# Nanobody edits at the surface of a MoaD family protein

An exposed phenylalanine lay at the heart of the site on the target, a MoaD family protein from Syntrophomonadaceae. Around it were a methionine-bearing sheet, a positively charged helix and a tail ending in two glycines. All structures and outcomes here were computed rather than measured, so real binding may differ.

Target sequence: MKVLFFATLRKVTGCTETEVHGPADLEGVLRELGARYGSAFKEKVFPDGQLSRDVMVMINGHAVEHLGGSKAVVNEDDTIAIFPRLAGG

Starting nanobody: QVQLVETGGGLVQAGGSLRLSCVASGGSFIIDIAGWFRQAPGKERDFVAGIIFIYGYTYYQDSVKGRFTISRDNAKNTVYLQMNSLKPEDTAVYYCKAEVTYLDNLLRSEYVWGRGTLVTVSS

Co-folded model of the target and the binder:
Amino acid sequence: MKVLFFATLRKVTGCTETEVHGPADLEGVLRELGARYGSAFKEKVFPDGQLSRDVMVMINGHAVEHLGGSKAVVNEDDTIAIFPRLAGG
Amino acid sequence: QVQLVETGGGLVQAGGSLRLSCVASGGSFIIDIAGWFRQAPGKERDFVAGIIFIYGYTYYQDSVKGRFTISRDNAKNTVYLQMNSLKPEDTAVYYCKAEVTYLDNLLRSEYVWGRGTLVTVSS
């Protein structure tokens, strides 16, 4: 599956996109990305093994909050997009 | 540097409607995320609505759901806020905010604020 990073998350990962293979749900994808990009990524996106409220994740253009959150099913041909939430100030 | 300019504020009676516009300009960029915030007198600046430009995905503060609609026009680098069924408690300065990515360096992103537009809702 392809993973796209948007906005300031591109600075956190140092790339606009990457690929993840094998995981069957979003949690598995996020654990792989956390291993790849380290503490800055984990603190922003996946603090303490939980999907942050400070980001939005889309699978094939659909928000994961309607797909089971971190338990959302992923397929190898899916596109996952990660955005920071718009924050005040 | 990218600049945001809001227009469309004004005085309106309760139950009325206004449409706000926010135009982004100043260089070669894309808008990743944009949205609207508001600040009532004596209060903190609060989130109102946001939009993810690539997907057109929208999200709202609970108090405006069903009354306000955020939208965008990619060709014009413009974000809109259609405000219907306005209430006196919607009175505030409305600010546009965007996170943009510069086309000369896709790892260069920044938040930009507009200067705000005043909306006054009278009873």

Residues were numbered sequentially along each chain, without an antibody scheme. At the start, the binder's CDR2 covered the target's sheet around M58 and F83, while CDR1 and CDR3 met target A7 and R10. The target's tail, L86 to G89, ran toward the binder's framework. Each mutant was made from the current lead, initially this nanobody.

## The tail and the sheet

The K97R mutant was neither favored nor disfavored by the calculation. Lysine and arginine at this CDR3 position both hydrogen-bonded to the backbone of target A87, suggesting that either long donor could serve. K97 stayed.

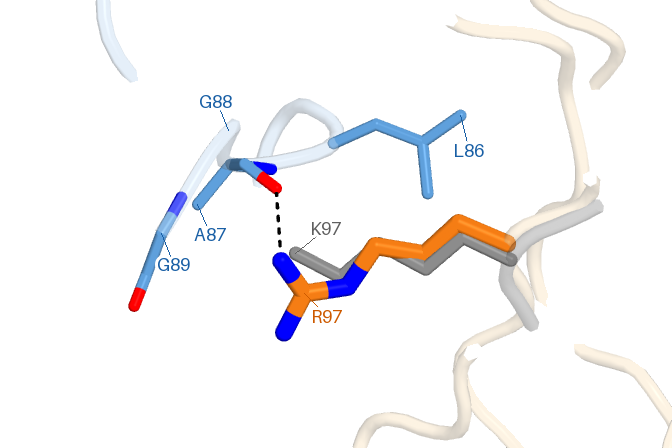
K97R beside target L86 to G89, with the old side chain gray, the new one orange and target residues blue. In every panel, a dashed line is a polar contact in that particular model; the text follows the consensus of the predictions, so the two can differ.

I52V, in CDR2, also made little difference and was not kept. The shorter valine still touched target M56 and F83 but no longer reached M58, a contact that appeared dispensable here.

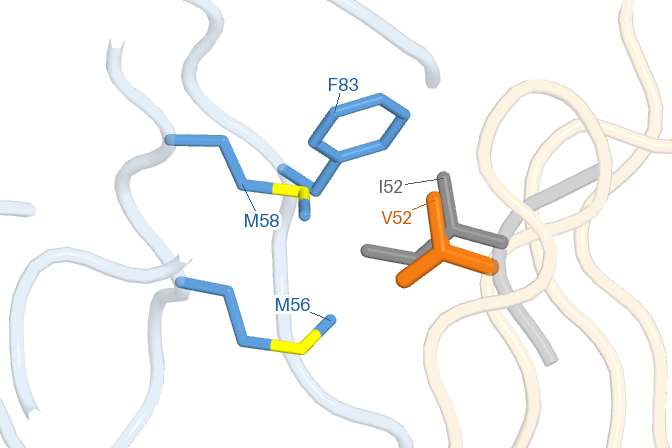
I52V with target M56, M58 and F83.

I33V+E99D came out about level with the current lead, which stood. In CDR1, V33 kept target F83 and L86 but lost P84. In CDR3, D99 gave up glutamate's hydrogen bonds to target T8 and only grazed the surface. New hydrogen bonds, from binder Y57 to target H66 and from binder S109 to the target's T8 backbone, may have compensated.

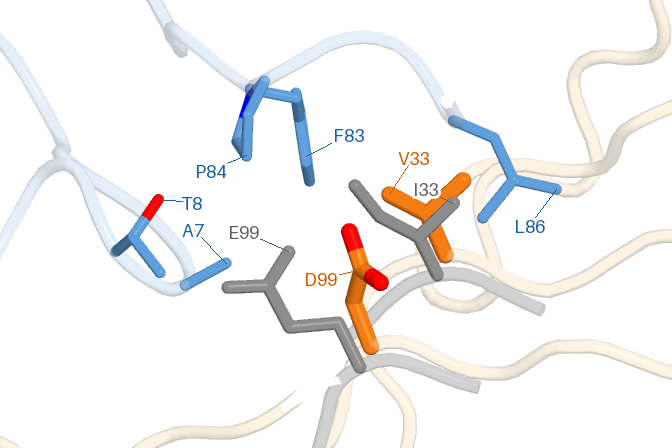
I33V+E99D with target A7, T8, F83, P84 and L86.

The calculation favored I52L+T101S, which became the current lead. Binder L52 lay against target M56, M58 and F83 as isoleucine had, and S101 in CDR3 preserved the hydrogen bond to target R10. Nearby, binder L106 gained contact with R10, and binder S109 exchanged a hydrogen bond with target A7 for one with K11. A subtly better fit was plausible, but neither edit could be credited alone.

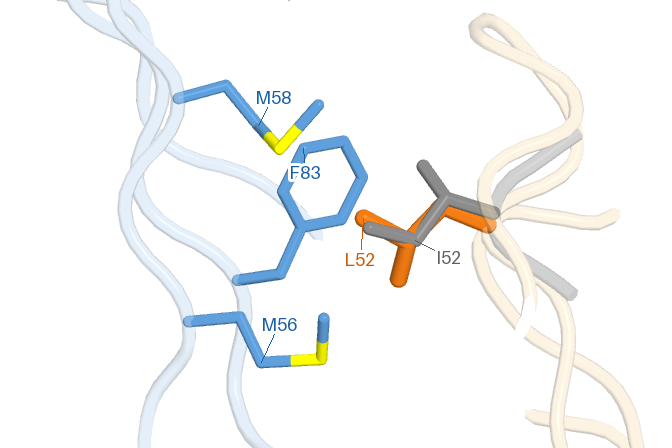
I52L with target M56, M58 and F83.

## The CDR2 tyrosines and the helix

D32F+Y57V was disfavored and discarded. In CDR1, phenylalanine rested against target F6 and R10 but could not reproduce aspartate's salt bridge to R10 or its hydrogen bond to the A7 backbone. In CDR2, V57 retained only target M58, losing M56, A63 and a hydrogen bond to E65. Either loss of polar pairing could have contributed.

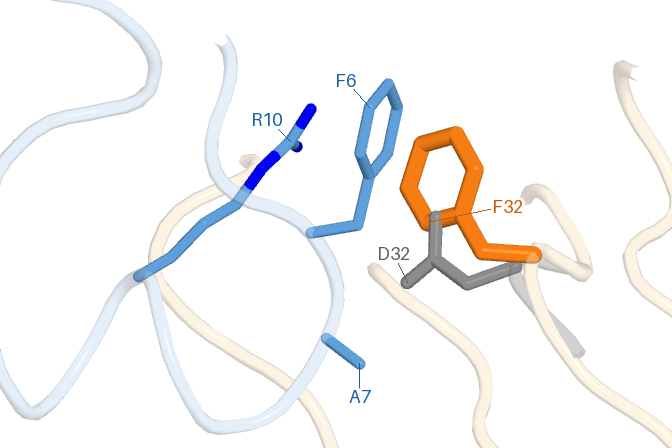
D32F with target F6, A7 and R10.

Y57W alone was also disfavored, so tyrosine stayed. The larger ring kept target M58 but left M56, A63 and E65 for N60, G61 and T79. Elsewhere, binder D32 lost its hold on target A7, and binder I33 lost target P84. In this setting, the new packing apparently did not repay those losses.

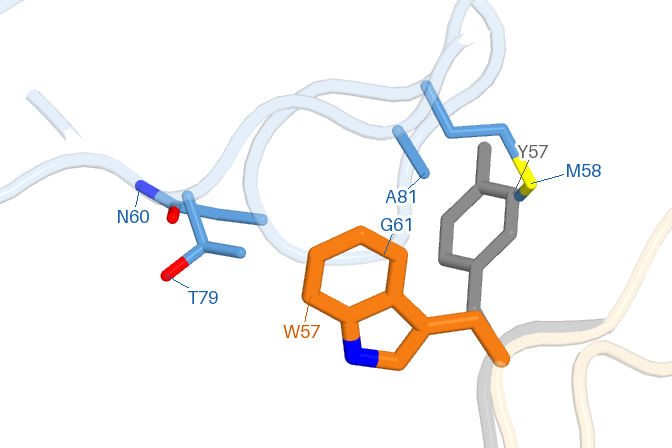
Y57W with target M58, N60, G61, T79 and A81, the old binder laid onto the new pose.

The calculation strongly disfavored Y55R+Y59K. Binder Y55 had covered target M58, G61, A81 and F83, while binder Y59 had touched M56 and hydrogen-bonded to the L86 backbone. The mutant could not be placed reliably on the target. Flexible, charged side chains probably suited this largely nonpolar patch poorly.

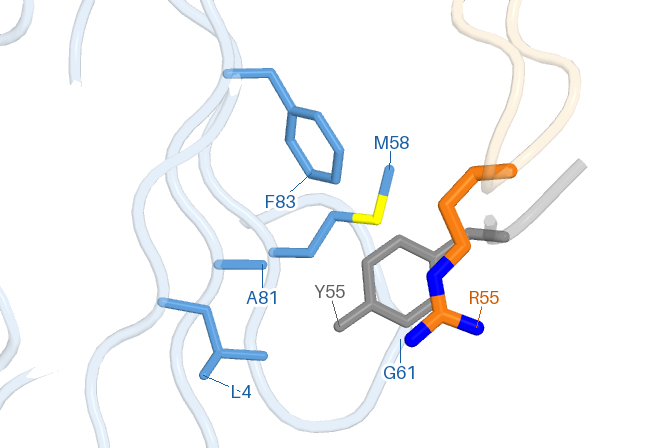
Y55R with target L4, M58, G61, A81 and F83.

Y55E+S109R was heavily disfavored as well. No dependable binding arrangement emerged, leaving the new contacts unknown. One edit again replaced the ring over the sheet with a charge. The other put arginine where serine had met target A7 and K11, possibly causing crowding or repulsion. Neither Y55 mutant was carried forward.

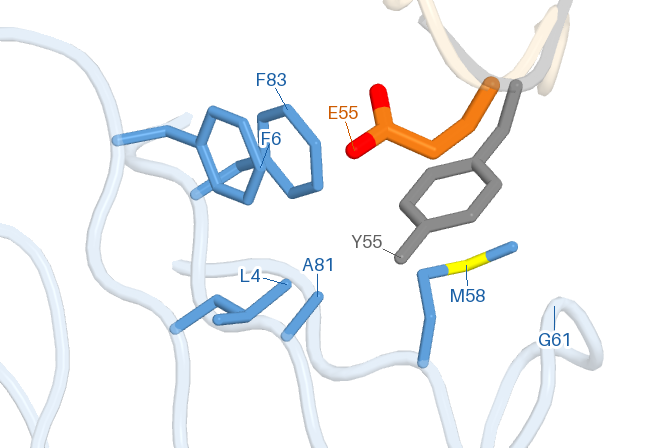
Y55E laid onto the earlier design's pose, with target L4, F6, M58, G61, A81 and F83.

## CDR3 between helix and tail

The single edit S101D was strongly disfavored and dropped. Serine's hydrogen bond to target R10 became a salt bridge, but binder D32, I54 and Y57 respectively lost packing against target A7, packing against F6 and the hydrogen bond to E65. Because binder D32 already paired with R10, a second carboxylate may have strained the arrangement or cost too much to strip of water.

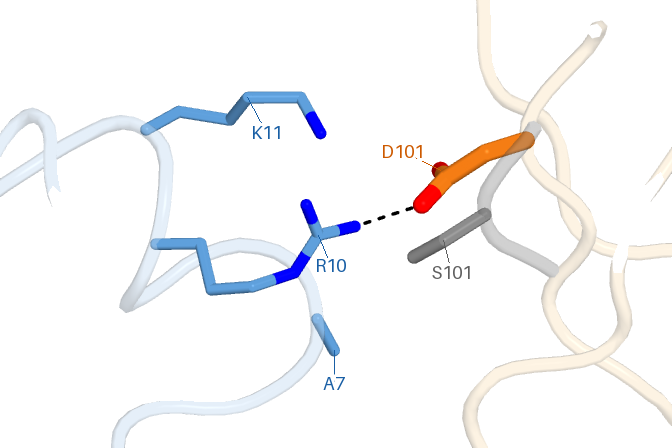
S101D with target A7, R10 and K11.

E99H was favored by the calculation and entered the current lead. Glutamate had by then touched target A7 and L86 without its original hydrogen bonds to T8. Histidine touched only A7, and binder D32 lost its hydrogen bond to that residue, so the contacts did not explain the gain. Removing a negative charge from nonpolar surroundings was one possible reason.

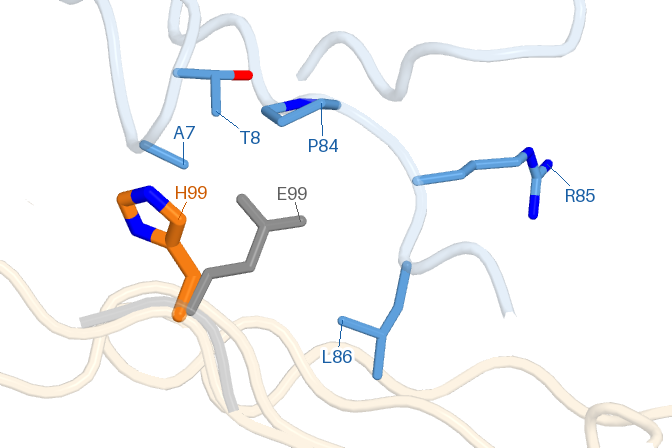
E99H with target A7, T8 and P84 to L86.

K97G+H99F+L107V proved disfavored and was set aside. Binder F99 added target P84 and L86 to the A7 contact, while binder V107 kept R10 and traded G14 for K11. Glycine, however, lost lysine's hydrogen bond to the target's A87 backbone and most of its contact with L86. The binder also shifted. A looser grip on the tail may have outweighed the added packing.

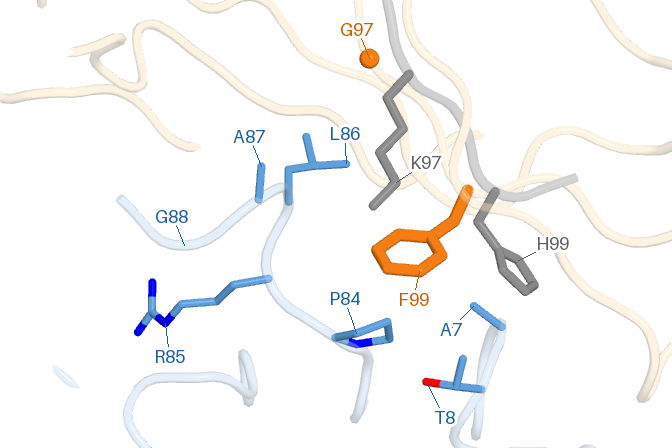
K97G+H99F with target A7, T8 and P84 to G88.

## The sheet and the base of the tail

Y57S+Y59K was disfavored by a wide margin. Serine merely brushed target M58, where tyrosine had also reached M56, A63 and E65. Binder K59 lost the hydrogen bond to the target's L86 backbone and brought a positive charge near target R85. Lost coverage and repulsion were both likely costs, and the current lead stood.

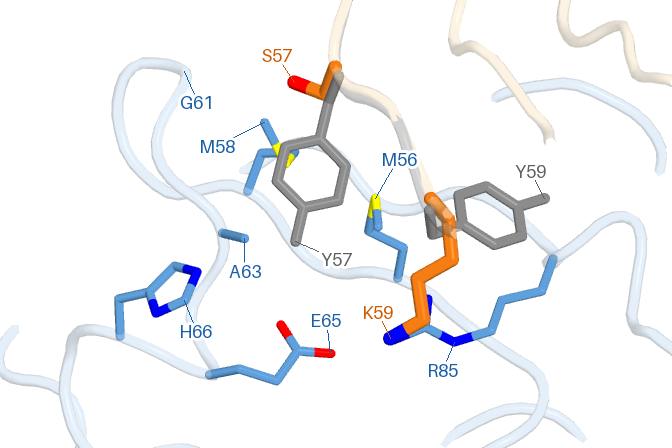
Y57S+Y59K with target residues including M56, M58, A63, E65 and R85.

The calculation also strongly disfavored G35I+Y59I+K97L, which was not kept. Its position on the target was uncertain. Binder Y59 and K97 had hydrogen-bonded to the backbone of target L86 and A87, which aliphatic side chains cannot do. G35 in CDR1 had lain just within reach of L86, so isoleucine there may have crowded the tail.

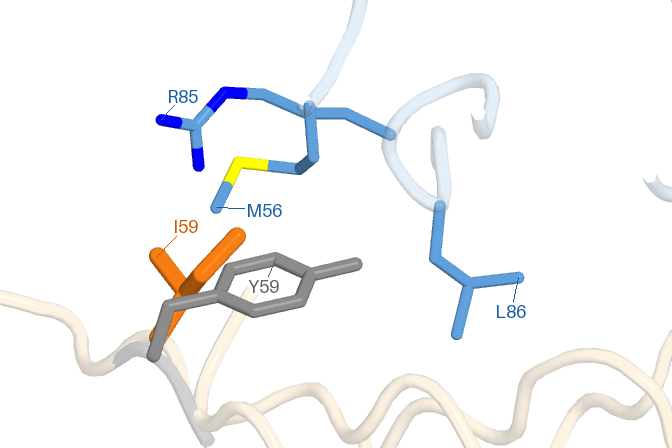
Y59I laid onto the earlier design's pose, with target M56, R85 and L86.

F53W+Y57W+H99I was favored and became the current lead. Neither residue at binder position 53 made a lasting target contact. Binder W57 gave up the hydrogen bond to target E65 and spread over M58, N60, G61, T79 and A81, while binder I99 added P84 and L86 to the A7 contact. The binder shifted, moving its L52 and Y55 off target M58 and onto F6 and L4, respectively. Since Y57W alone had been disfavored, its value seemed to depend on the accompanying residues, perhaps through nonpolar packing at position 99.

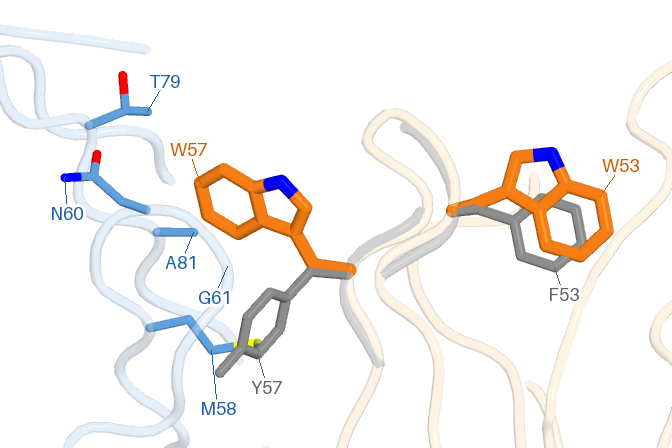
F53W+Y57W with target M58, N60, G61, T79 and A81, the old binder laid onto the new pose.

## The surface around target F83

I33V left the prediction essentially unchanged and was not adopted. Both side chains touched target F83 and L86, and binder Y111 gained a hydrogen bond to the target's R85 backbone. As before, either branched residue seemed adequate.

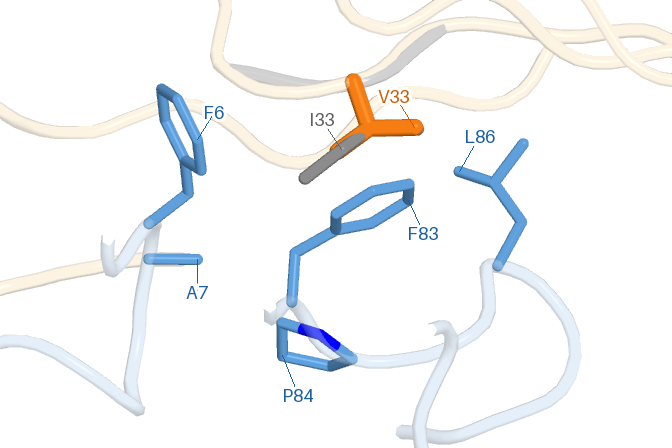
I33V with target F6, A7, F83, P84 and L86.

L52F+Y111T was strongly disfavored and discarded. Binder F52 kept target F83 but exchanged F6 for M56, M58 and R85. The binder moved, separating its I33 from target F83 and its W57 from N60. In CDR3, threonine lost tyrosine's contact with target G88 and G89. Excess bulk over the sheet, release of the tail, or both could have been responsible.

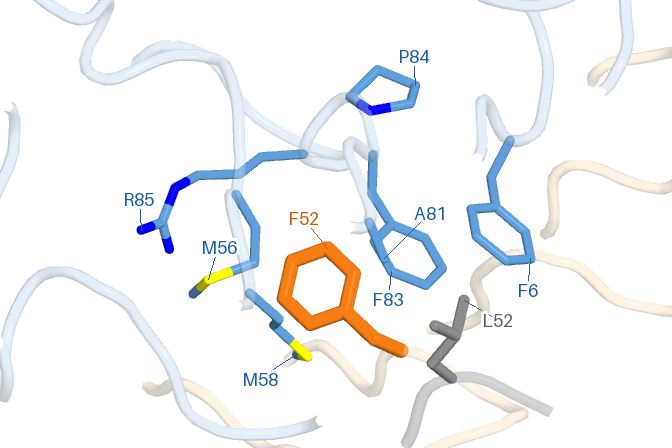
L52F with target residues including F6, M56, M58, F83 and R85.

W57Y+I99E+S101T, which restored three starting residues, was heavily disfavored by the calculation. Binder Y57 regained its hydrogen bond to target E65, E99 bonded to the target's T8 backbone, and T101 kept the bond to target R10. However, the binder shifted, losing the contacts of its position 57 with target N60, G61, T79 and A81, and of its position 99 with P84 and L86. That packing appeared to be worth more than the recovered hydrogen bonds.

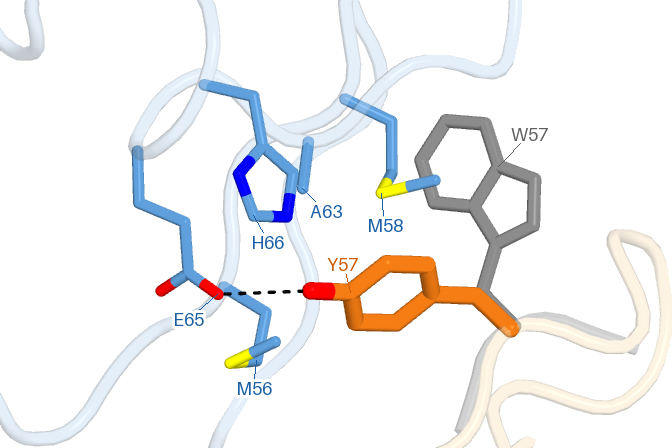
W57Y with target M56, M58, A63, E65 and H66, the old binder laid onto the new pose.

## The whole interface

The best design carried I52L+F53W+Y57W+E99I+T101S. The calculation strongly favored it over the starting nanobody, and its interface was predicted with confidence.

Final nanobody: QVQLVETGGGLVQAGGSLRLSCVASGGSFIIDIAGWFRQAPGKERDFVAGILWIYGWTYYQDSVKGRFTISRDNAKNTVYLQMNSLKPEDTAVYYCKAIVSYLDNLLRSEYVWGRGTLVTVSS

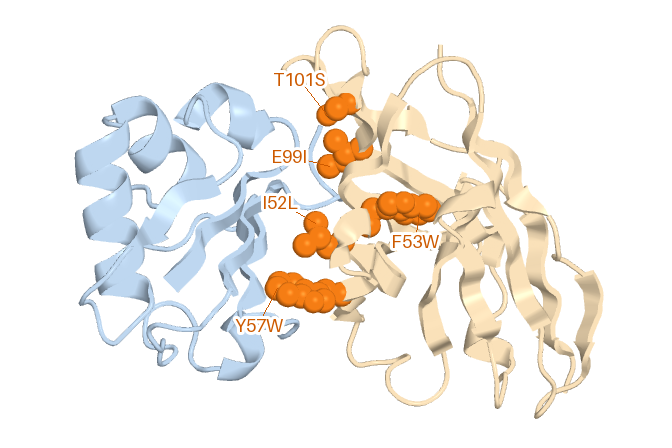
The final complex, with the target pale blue, the binder pale orange and side chains that differ from the start as orange spheres.

The predictions favored broad nonpolar coverage of the target's sheet. Binder L52 and I54 met target F6, while the rings of binder Y55, W57 and Y59 covered target L4, the stretch around M58, and M56 and F83. Branched aliphatic residues suited binder positions 33 and 99 beside target L86, although W57 and I99 were favored only as a set with W53.

At the edges, the favored design paired target R10 with an acid at binder position 32 and a small neutral hydroxyl at 101. It held the target's tail through a long hydrogen-bond donor at binder position 97 and the rings of F37 and Y111. The predictions argued against aspartate at binder position 101. Judging from combined edits, they also argued against charges at 55 or 59, small residues at 57, added bulk at 35 or 52, and loss of the side chains at 32, 97 or 111.